Design review: a minibinder against an Araneus ventricosus DUF4219 domain-containing protein

An exposed valine, set on a helix among aspartates and glutamates, marks the centre of this site on the DUF4219 domain-containing protein from Araneus ventricosus. The design facing it is a 91-residue minibinder. All structures and binding changes here are computed by a model, and none is measured.

Target sequence: MDKLEYQAIEKLDASNYNSWCDDVRVILLEKDCWDIVQGTETSPAEGATAKEVRDYRLRKSRAYSIIYLNTEKTHQPLISDTEDARQAWEKLEQHFRPESRA

Starting design: QSILQIMIQILESLSKLKRALRRAIRELRRELYGDDDYDDYDDYDYDDDDDYYNYNYGGNPELYSLYKPNYILIKINYLLYRLYRAYRASQ

Folding the sequences together gives this model.
């Protein structure tokens, strides 16, 4: 609802991968979704309450949606079959950063 | 660039602290009220403005001692996020 406080970032294309990553990471941090994308937060522990399971599920879905909606339409097919935020992030990295760290 | 990376590091630290406070609040509520499955406190989150001192902690001072800093952290995190976006746009 706070459209005035939210300026859209440029969607991912071949020319902006590095800055796009920083911008999306900041969005994911603000939405409490970054650790899900990075894999440091996994499914809730055994015995988690229904509320904890629902919270995790919502944040996981939100993380994927943020990545998907900020990817240009021509590149969305790279991640549309996974619907998993961590896998989506990894696939975009593999596509737009083909060289290993050197 | 170095400024942007510092802002990202601060935002990451704030996110971790915010989650630790949420965990502490959840644990204290469980200790005070038992494993209660009505009304997720996240559904009554902090969208209401400054008048919100008695709403989510039921007048319990121990819960207030955690809800207040959590609310402040959420506001700080949002303001720093906006600062990051403004600085990025100026580059």
């Amino acid at each position: 609802m706070d459209k005035l406080e939210y300026q859209a970032i440029e969607k991912l294309d071949a020319s902006n991968y590095n800055s796009w990553c920083d911008d999306v990471r900041v969005i994911l941090l603000e939405k409490d979704c970054w650790d899900i994308v990075q894999g440091t937060e996994t499914s809730p522990a055994e015995g988690a309450t229904a509320k904890e399971v629902r919270d995790y599920r919502l944040r996981k879905s939100r993380a994927y949606s943020i990545i998907y909606l900020n990817t240009e339409k021509t590149h969305q097919p790279l991640i549309s079959d996974t619907e998993d935020a961590r896998q989506a992030w990894e696939k975009l990295e593999q596509h737009f950063r083909p060289e290993s760290r050197a | 660039q170095s400024i942007l990376q510092i802002m990202i590091q601060i935002l990451e630290s704030l996110s971790k602290l915010k989650r630790a406070l949420r965990r502490a609040i959840r644990e204290l509520r469980r200790e005070l009220y038992g494993d209660d499955d009505y009304d997720d406190y996240d559904d009554y989150d902090y969208d209401d403005d400054d008048d919100y001192y008695n709403y989510n902690y039921g007048g319990n001072p121990e819960l207030y001692s955690l809800y207040k800093p959590n609310y402040i952290l959420i506001k700080i995190n949002y303001l720093l996020y906006r600062l990051y976006r403004a600085y990025r746009a100026s580059q």

At the start, binder I8 and L11 on helix 1 and Y81 and Y84 on helix 3 surround that valine, target V26. Binder arginines reach the acidic residues around it: R19 pairs with target E41, R22 with target D32 and D55, R26 and R30 with target E52, and R88 with target D23. Every replacement is in the binder, and each round is built on and compared with the reference, the best design so far.

Round 1. The short version for R26K and R88A: predicted binding is worse. On helix 1, lysine fails to keep the salt bridge that R26 makes with target E52. On helix 3, alanine has neither the reach nor the charge to pair with target D23. The pose shifts, and binder R22 also loses its bridges to target D32 and D55. The combined loss of charge pairs may explain the result, though neither replacement is tested alone.

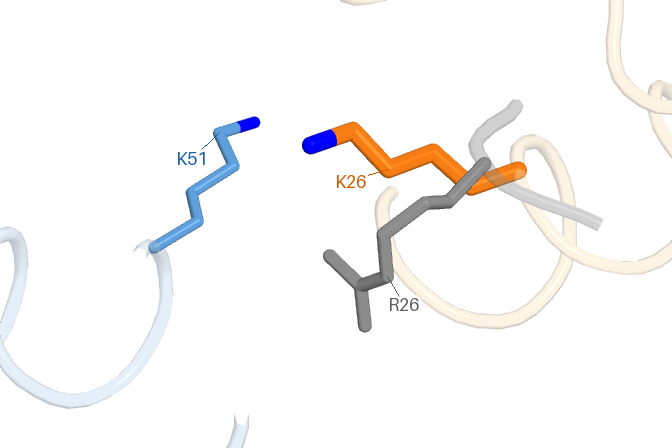
R26K near target K51, with the old binder laid onto the new pose; in close-ups the old side chain is gray, the new one orange and target residues blue. In every panel, a dashed line is a polar contact in that particular model; the text counts only contacts that most of the models share.

Round 2. With R26H and D40Q, the binder is predicted to be on par with the reference. Histidine gives up the salt bridge and only grazes target K51 and E52, while loop position 40 loses its faint contact with target K51. Binder R19 settles against target E41. The charge pair at position 26 appears dispensable here, and the starting design remains the reference.

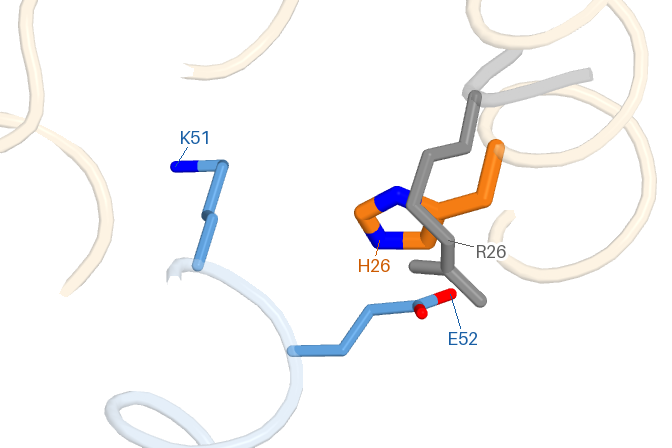
R26H beside target K51 and E52.

Round 3. If E12L, R26W and R30W go ahead, the reference is expected to be the better binder by far. All lie on helix 1. L12 still rests against target L29 and W26 lies against target E52 and D55, but W30 finds no lasting partner, and both salt bridges to target E52 disappear. Trading so much charge for hydrophobic bulk probably suits this polar surface poorly.

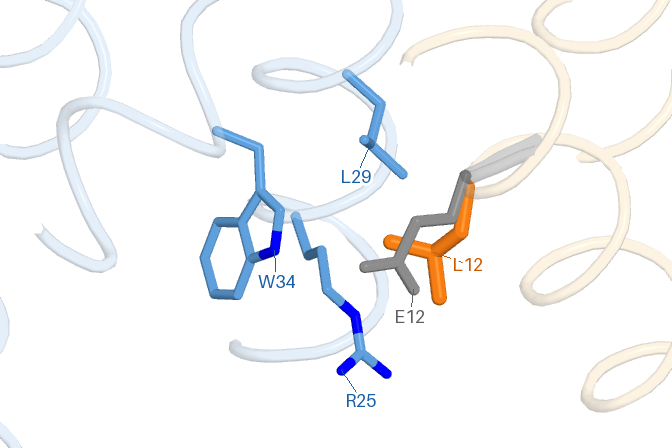
E12L with target R25, L29 and W34.

Round 4. Summary for I8Q, D37A and R85N: a large predicted setback. In the reference, I8 nestles among target D22, R25 and V26, loop residue D37 brushes target K51, and R85 on helix 3 hydrogen-bonds to the backbone of target Q7 and A8. The variant cannot be placed reliably, so its contacts are unknown. A polar glutamine beside the central valine is one plausible cause.

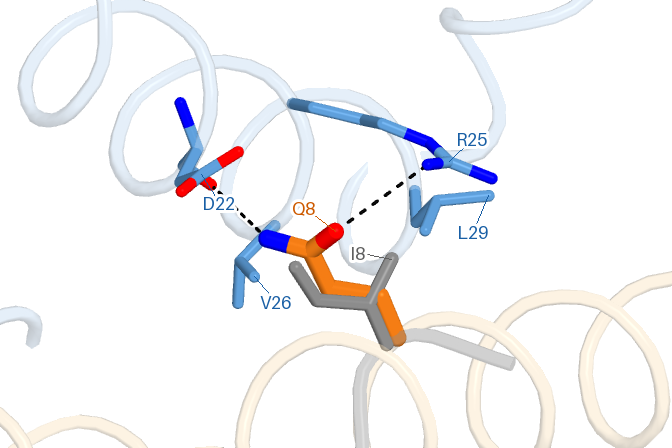
I8Q with target D22, R25, V26 and L29.

Round 5. The short version for E12F, R19Y and Y81F: much worse predicted binding. The original side chains meet target L29 (E12), target D32 and E41 (R19), and target V26, I27 and E30 (Y81). The replacements remove two charges from helix 1 and a hydroxyl from helix 3. No trustworthy pose emerges, so contacts cannot show which loss matters.

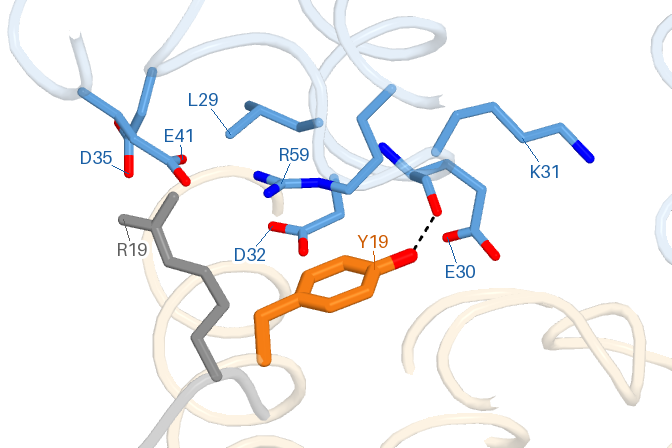
R19Y with nearby target residues, including D32, D35, E41 and R59.

Round 6. With R19P, N77K and Y84P, the binder is predicted to be far looser than the reference. The replacements remove the R19 bridge to target E41 and the Y84 hydrogen bond to target D23, while N77 on helix 3 has only glancing contact with target L29 and E30 to lose. The new arrangement is uncertain. Proline lacks the backbone hydrogen that a helix relies on, so damage to both contacting helices is a reasonable inference.

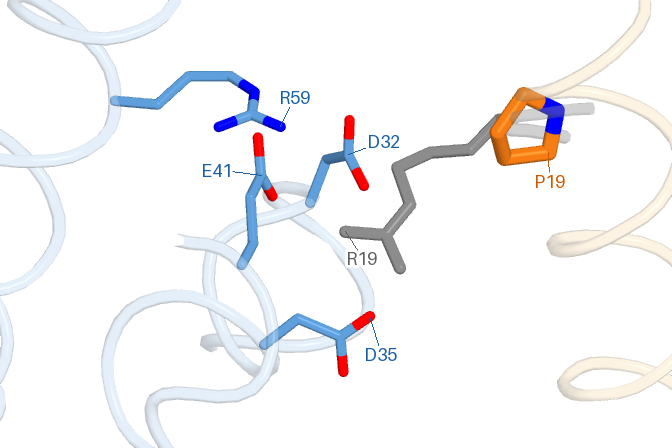
R19P with target D32, D35, E41 and R59, the variant laid onto the earlier design's pose.

Round 7. If I8L, R19K and Y78F go ahead, the reference is expected to remain much the stronger binder. Each replacement is chemically mild, yet the model finds no dependable pose. Leucine may fit differently where I8 meets target V26, or lysine may miss the R19 bridge to target E41. Y78 on helix 3 only skims target E30. The contacts do not explain the size of the drop.

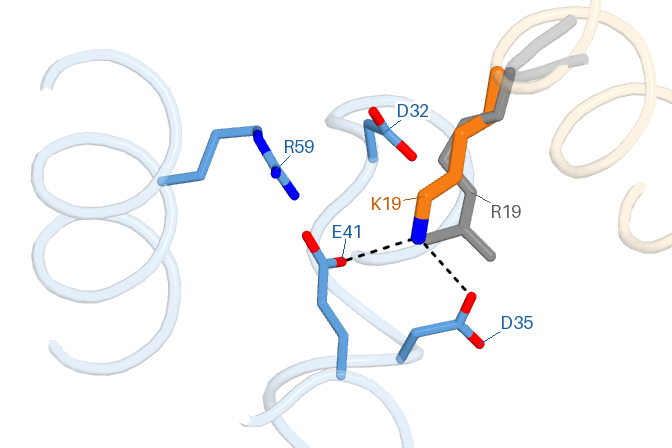
R19K with target D32, D35, E41 and R59.

Round 8. Summary for R19I, R26A and D36Q: a neutral change in predicted binding. I19 and A26 give up the bridges to target E41 and E52, and loop position 36 has no steady partner before or after. Binder K18 takes over from R22 in pairing with target D32, and binder D42 pairs with target K51. These new pairs may compensate, as may removing a positive charge from beside target R59.

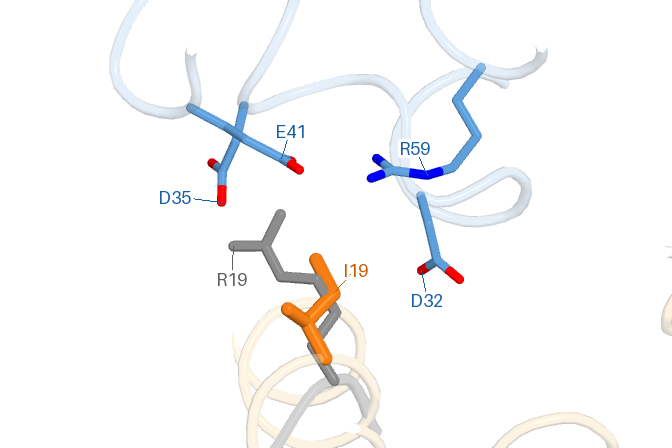
R19I with target D32, D35, E41 and R59.

Round 9. The short version for L11I, Y78R and Y84D: modelled binding is far worse. L11 and Y84 both cover target V26 in the reference, with Y78 at the fringe of target E30. The variant has no reliable placement. Aspartate at 84 would remove an aromatic ring and put negative charge near target D23, a plausible penalty that this round does not isolate.

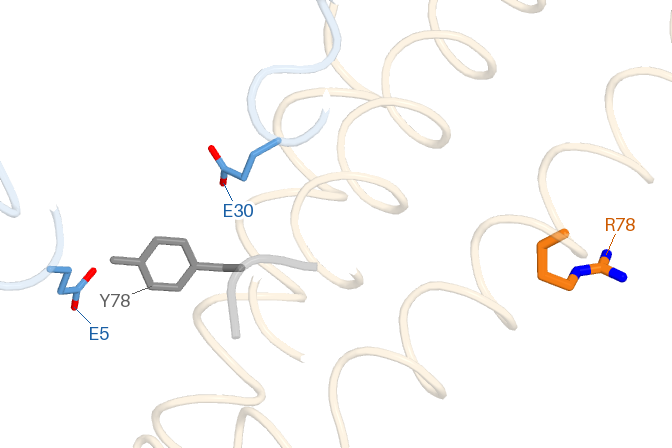
Y78R with target E5 and E30, the variant laid onto the earlier design's pose.

Round 10. With L11P, Y81N and Y84Q, the computed outcome is a far looser binder. All three original side chains touch target V26, and the variant cannot be positioned with confidence. Smaller polar amides probably leave the valine poorly covered, while proline may distort helix 1.

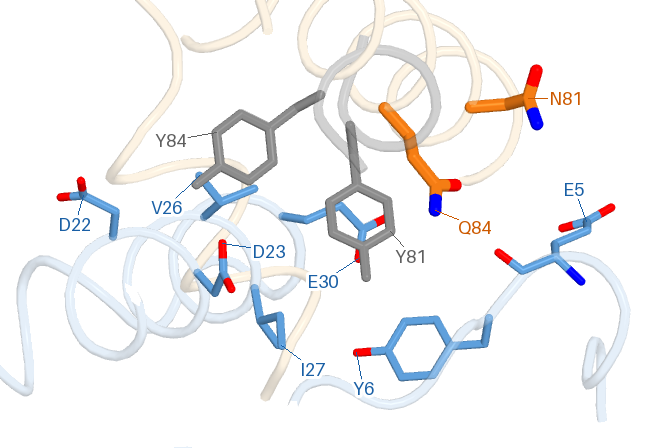
Y81N and Y84Q with target D23, V26, I27 and E30, the variant laid onto the earlier design's pose.

Round 11. If R22K and D37Y go ahead, the reference is expected to be matched as a binder. K22 on helix 1 drops the arginine's bridges to target D32 and D55, and Y37 loses a light touch on target K51. The pose moves, and binder D43 forms a salt bridge with that same lysine, perhaps offsetting the loss.

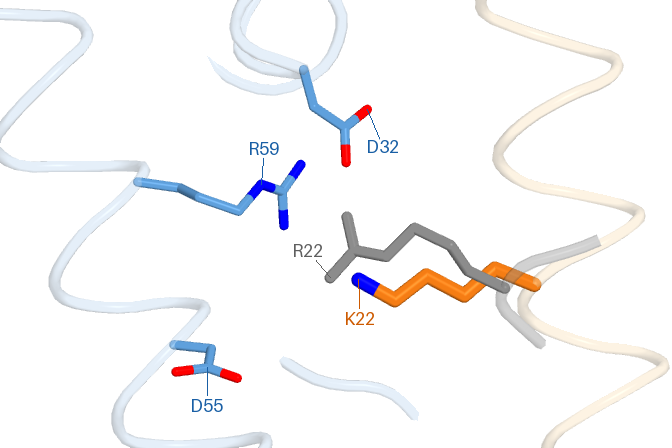
R22K with target D32, D55 and R59.

Round 12. Summary for R30Q and D39E: no real change in the prediction. Glutamine ends the R30 bridge to target E52, and loop residue 39 loses its marginal contact with target K51. This outlying charge pair seems to matter little by itself, possibly because binder R26 is still available. The starting design is still the reference.

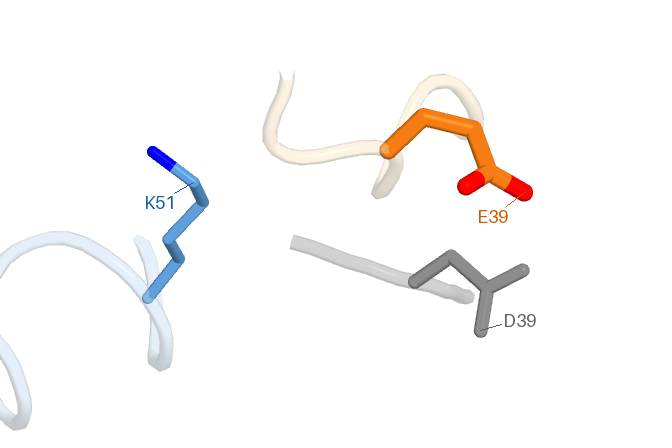
D39E near target K51.

Round 13. The short version for D45Y and Y81K: better predicted binding. Like the tyrosine before it, K81 lies against target V26 and E30, but it adds a salt bridge to that glutamate, despite the like charge of target K31 nearby. Binder L11 also gains contact with target L29. Loop position 45 has no steady contact in either form, so the lysine, with its hydrocarbon stem and charged tip, is the likelier contributor. Both replacements are carried forward.

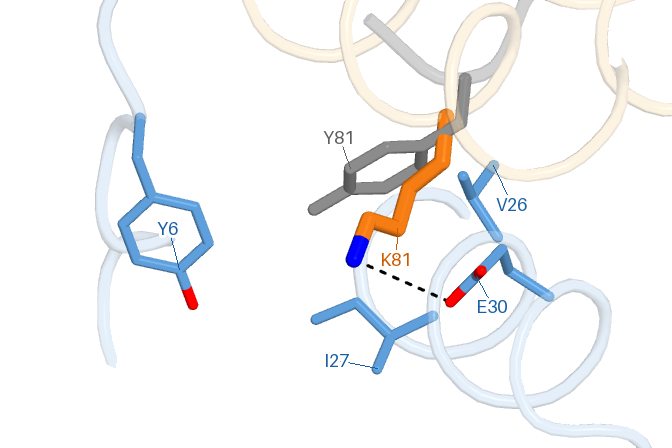
Y81K with target Y6, V26, I27 and E30.

Round 14. With K18R, N77M and R85Q, the binder is predicted to be tighter than the reference. K18 and N77 hardly reach target E30. Now R18 on helix 1 hydrogen-bonds to the backbone of target L29 and E30 and pairs with target D32, while M77 lies along target E30. Q85 exchanges contacts with target Y6 and Q7 for one with target A8. The pose shifts, bringing binder K81 against target I27. Arginine's extra hydrogen-bond donors and methionine's length may both help, and all three replacements join the reference.

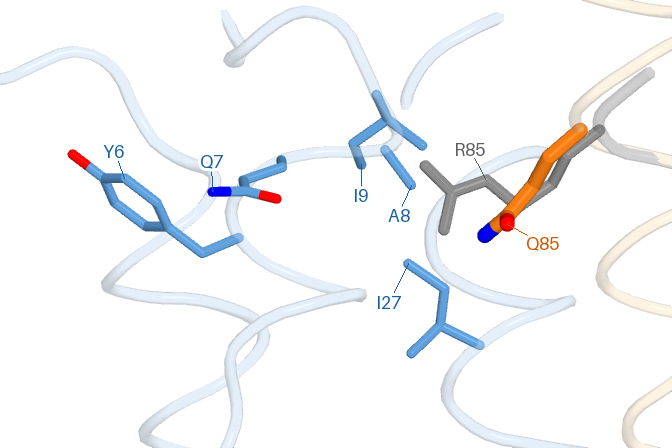
R85Q with target Y6, Q7, A8, I9 and I27.

Round 15. If Y53W, K81W and R88Y go ahead, the reference is predicted to bind far better than the variant. W81 touches target D23 and V26 but forfeits the bridges that K81 now makes to target E5 and E30. Y88 loses the arginine's hold on target S19 and D23, while position 53 on helix 2 has no lasting contact either way. In the altered pose, binder Y84 also loses its hydrogen bond to target D23. Aromatic bulk seems a poor substitute for positive charge on helix 3.

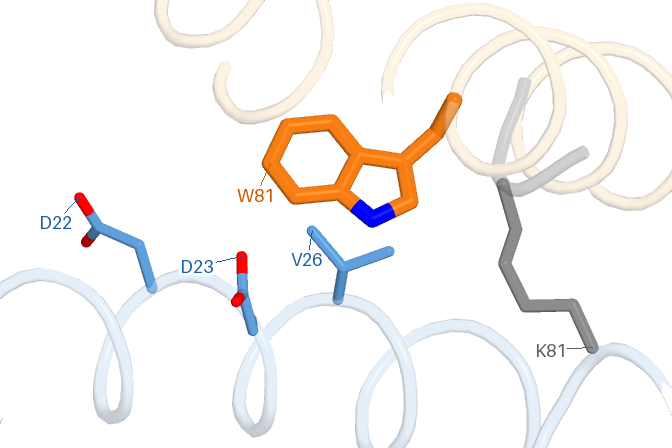
K81W with target D22, D23 and V26, the old binder laid onto the new pose.

Round 16. Summary for Y45K, Y53L and R88K: a neutral change, as modelled. K88 preserves both the hydrogen bond to target S19 and the bridge to target D23, suggesting that either long, positive side chain can serve here. Positions 45 and 53 remain without steady partners, and binder R18 loses its hydrogen bond to the backbone of target L29. The reference is unchanged.

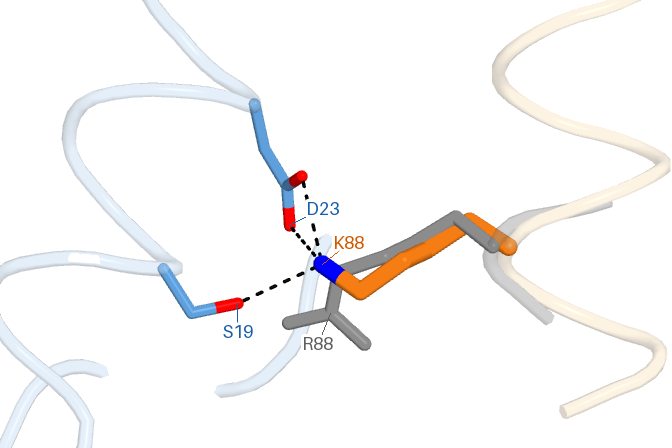
R88K with target S19 and D23.

Round 17. The short version for Q5K, L11M and M77A: no change in expected binding. K5 on helix 1 loses the hydrogen bond to target D22, and A77 scarcely reaches target E30. M11 keeps the leucine's contacts with target V26 and L29 and extends to target E30 as the pose shifts. Gains and losses may cancel, and none of these replacements is kept.

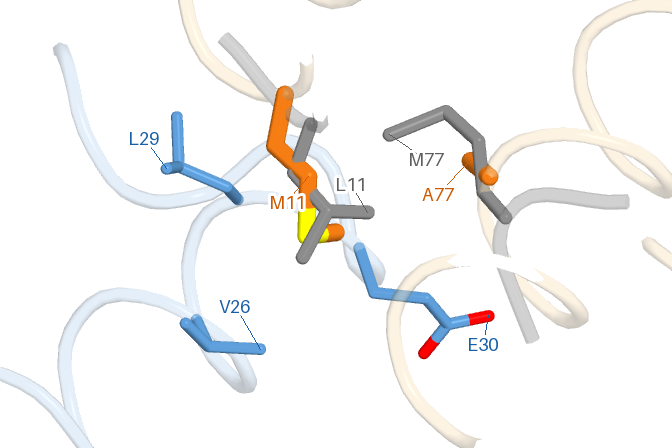
L11M and M77A with target V26, L29 and E30.

Round 18. With R26D, D37Y and I74S, the computed outcome is a tighter binder than the reference. D26 replaces a salt bridge to target E52 with a close like charge, and neither loop position 37 nor position 74 on helix 3 has a steady contact before or after. These local contacts do not explain the gain. It may come from the shifted pose, in which binder R30 pairs with target E52, binder R19 leans on target D32, and binder D35 meets target T49. All three replacements are carried forward.

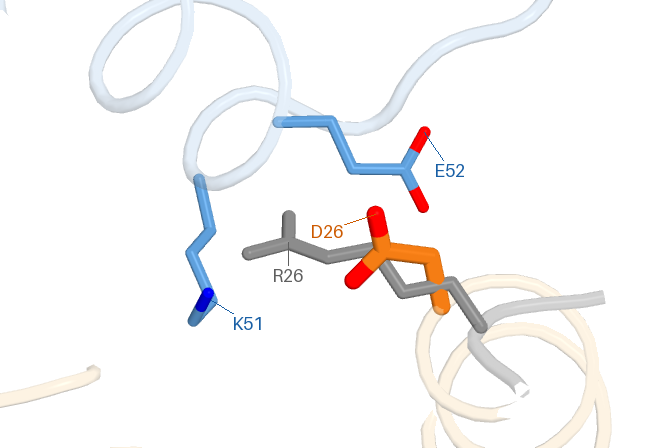
R26D with target K51 and E52, the old binder laid onto the new pose.

Round 19. If R30K, D47Y and R82E go ahead, the variant is predicted to match the reference. K30 stays against target T49 and trades the bridge to target E52 for a hydrogen bond to the backbone of target G47. Loop residue Y47 has no steady partner, and E82 on helix 3 loses faint contacts with target M1 and E5. Binder K81 also loses its bridge to target E30 without evident cost, which cautions against crediting that pair too heavily. The reference stands.

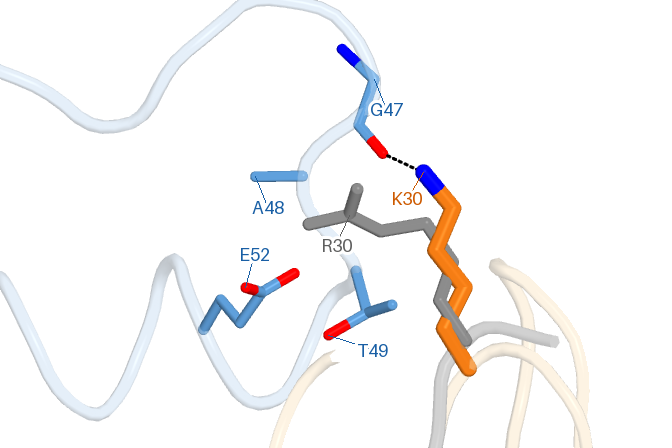
R30K with target G47, A48, T49 and E52.

The best design overall is the one from round 18, which is predicted to bind far better than the start and has a confidently modelled interface. It carries K18R, R26D, D37Y, D45Y, I74S, N77M, Y81K and R85Q.

Final design: QSILQIMIQILESLSKLRRALRRAIDELRRELYGDDYYDDYDDYYYDDDDDYYNYNYGGNPELYSLYKPNYILSKIMYLLKRLYQAYRASQ

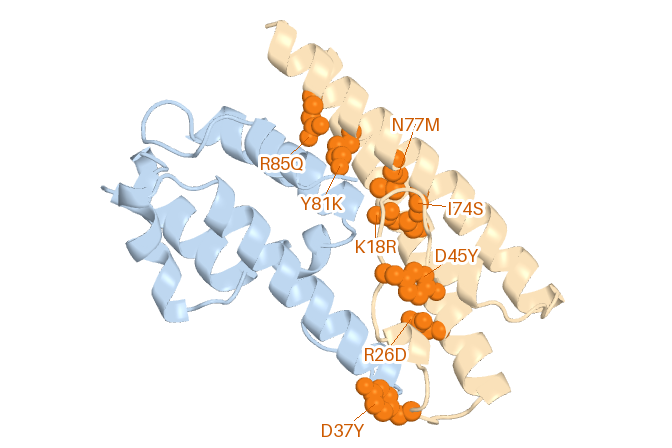
The whole final complex, with the target pale blue, the binder pale orange and the side chains that differ from the start as orange spheres.

The predictions favor a binder that covers target V26 with nonpolar surface and meets the surrounding acids with long, positive side chains. Because replacements always come in groups, the preference at each position is an inference. At the centre, the favored binder residues are isoleucine at 8, leucine or methionine at 11, and tyrosine at 84, which also hydrogen-bonds to target D23. Around them, the predictions favor lysine at 81 for target E5 and E30, arginine or lysine at 88 for target S19 and D23, and arginine at 18 for the backbone of target L29 and E30. Methionine at 77 adds contact with target E30, although alanine is tolerated alongside methionine at 11.

Binder positions 19, 22, 26 and 30 are more forgiving, since each can lose its salt bridges in some variant with no predicted penalty. The changes to avoid are prolines in the contacting helices, small polar or acidic side chains over the central valine, and exchanges of several interface charges for aromatic bulk. Even mild replacements deserve caution when they come together and include binder position 8.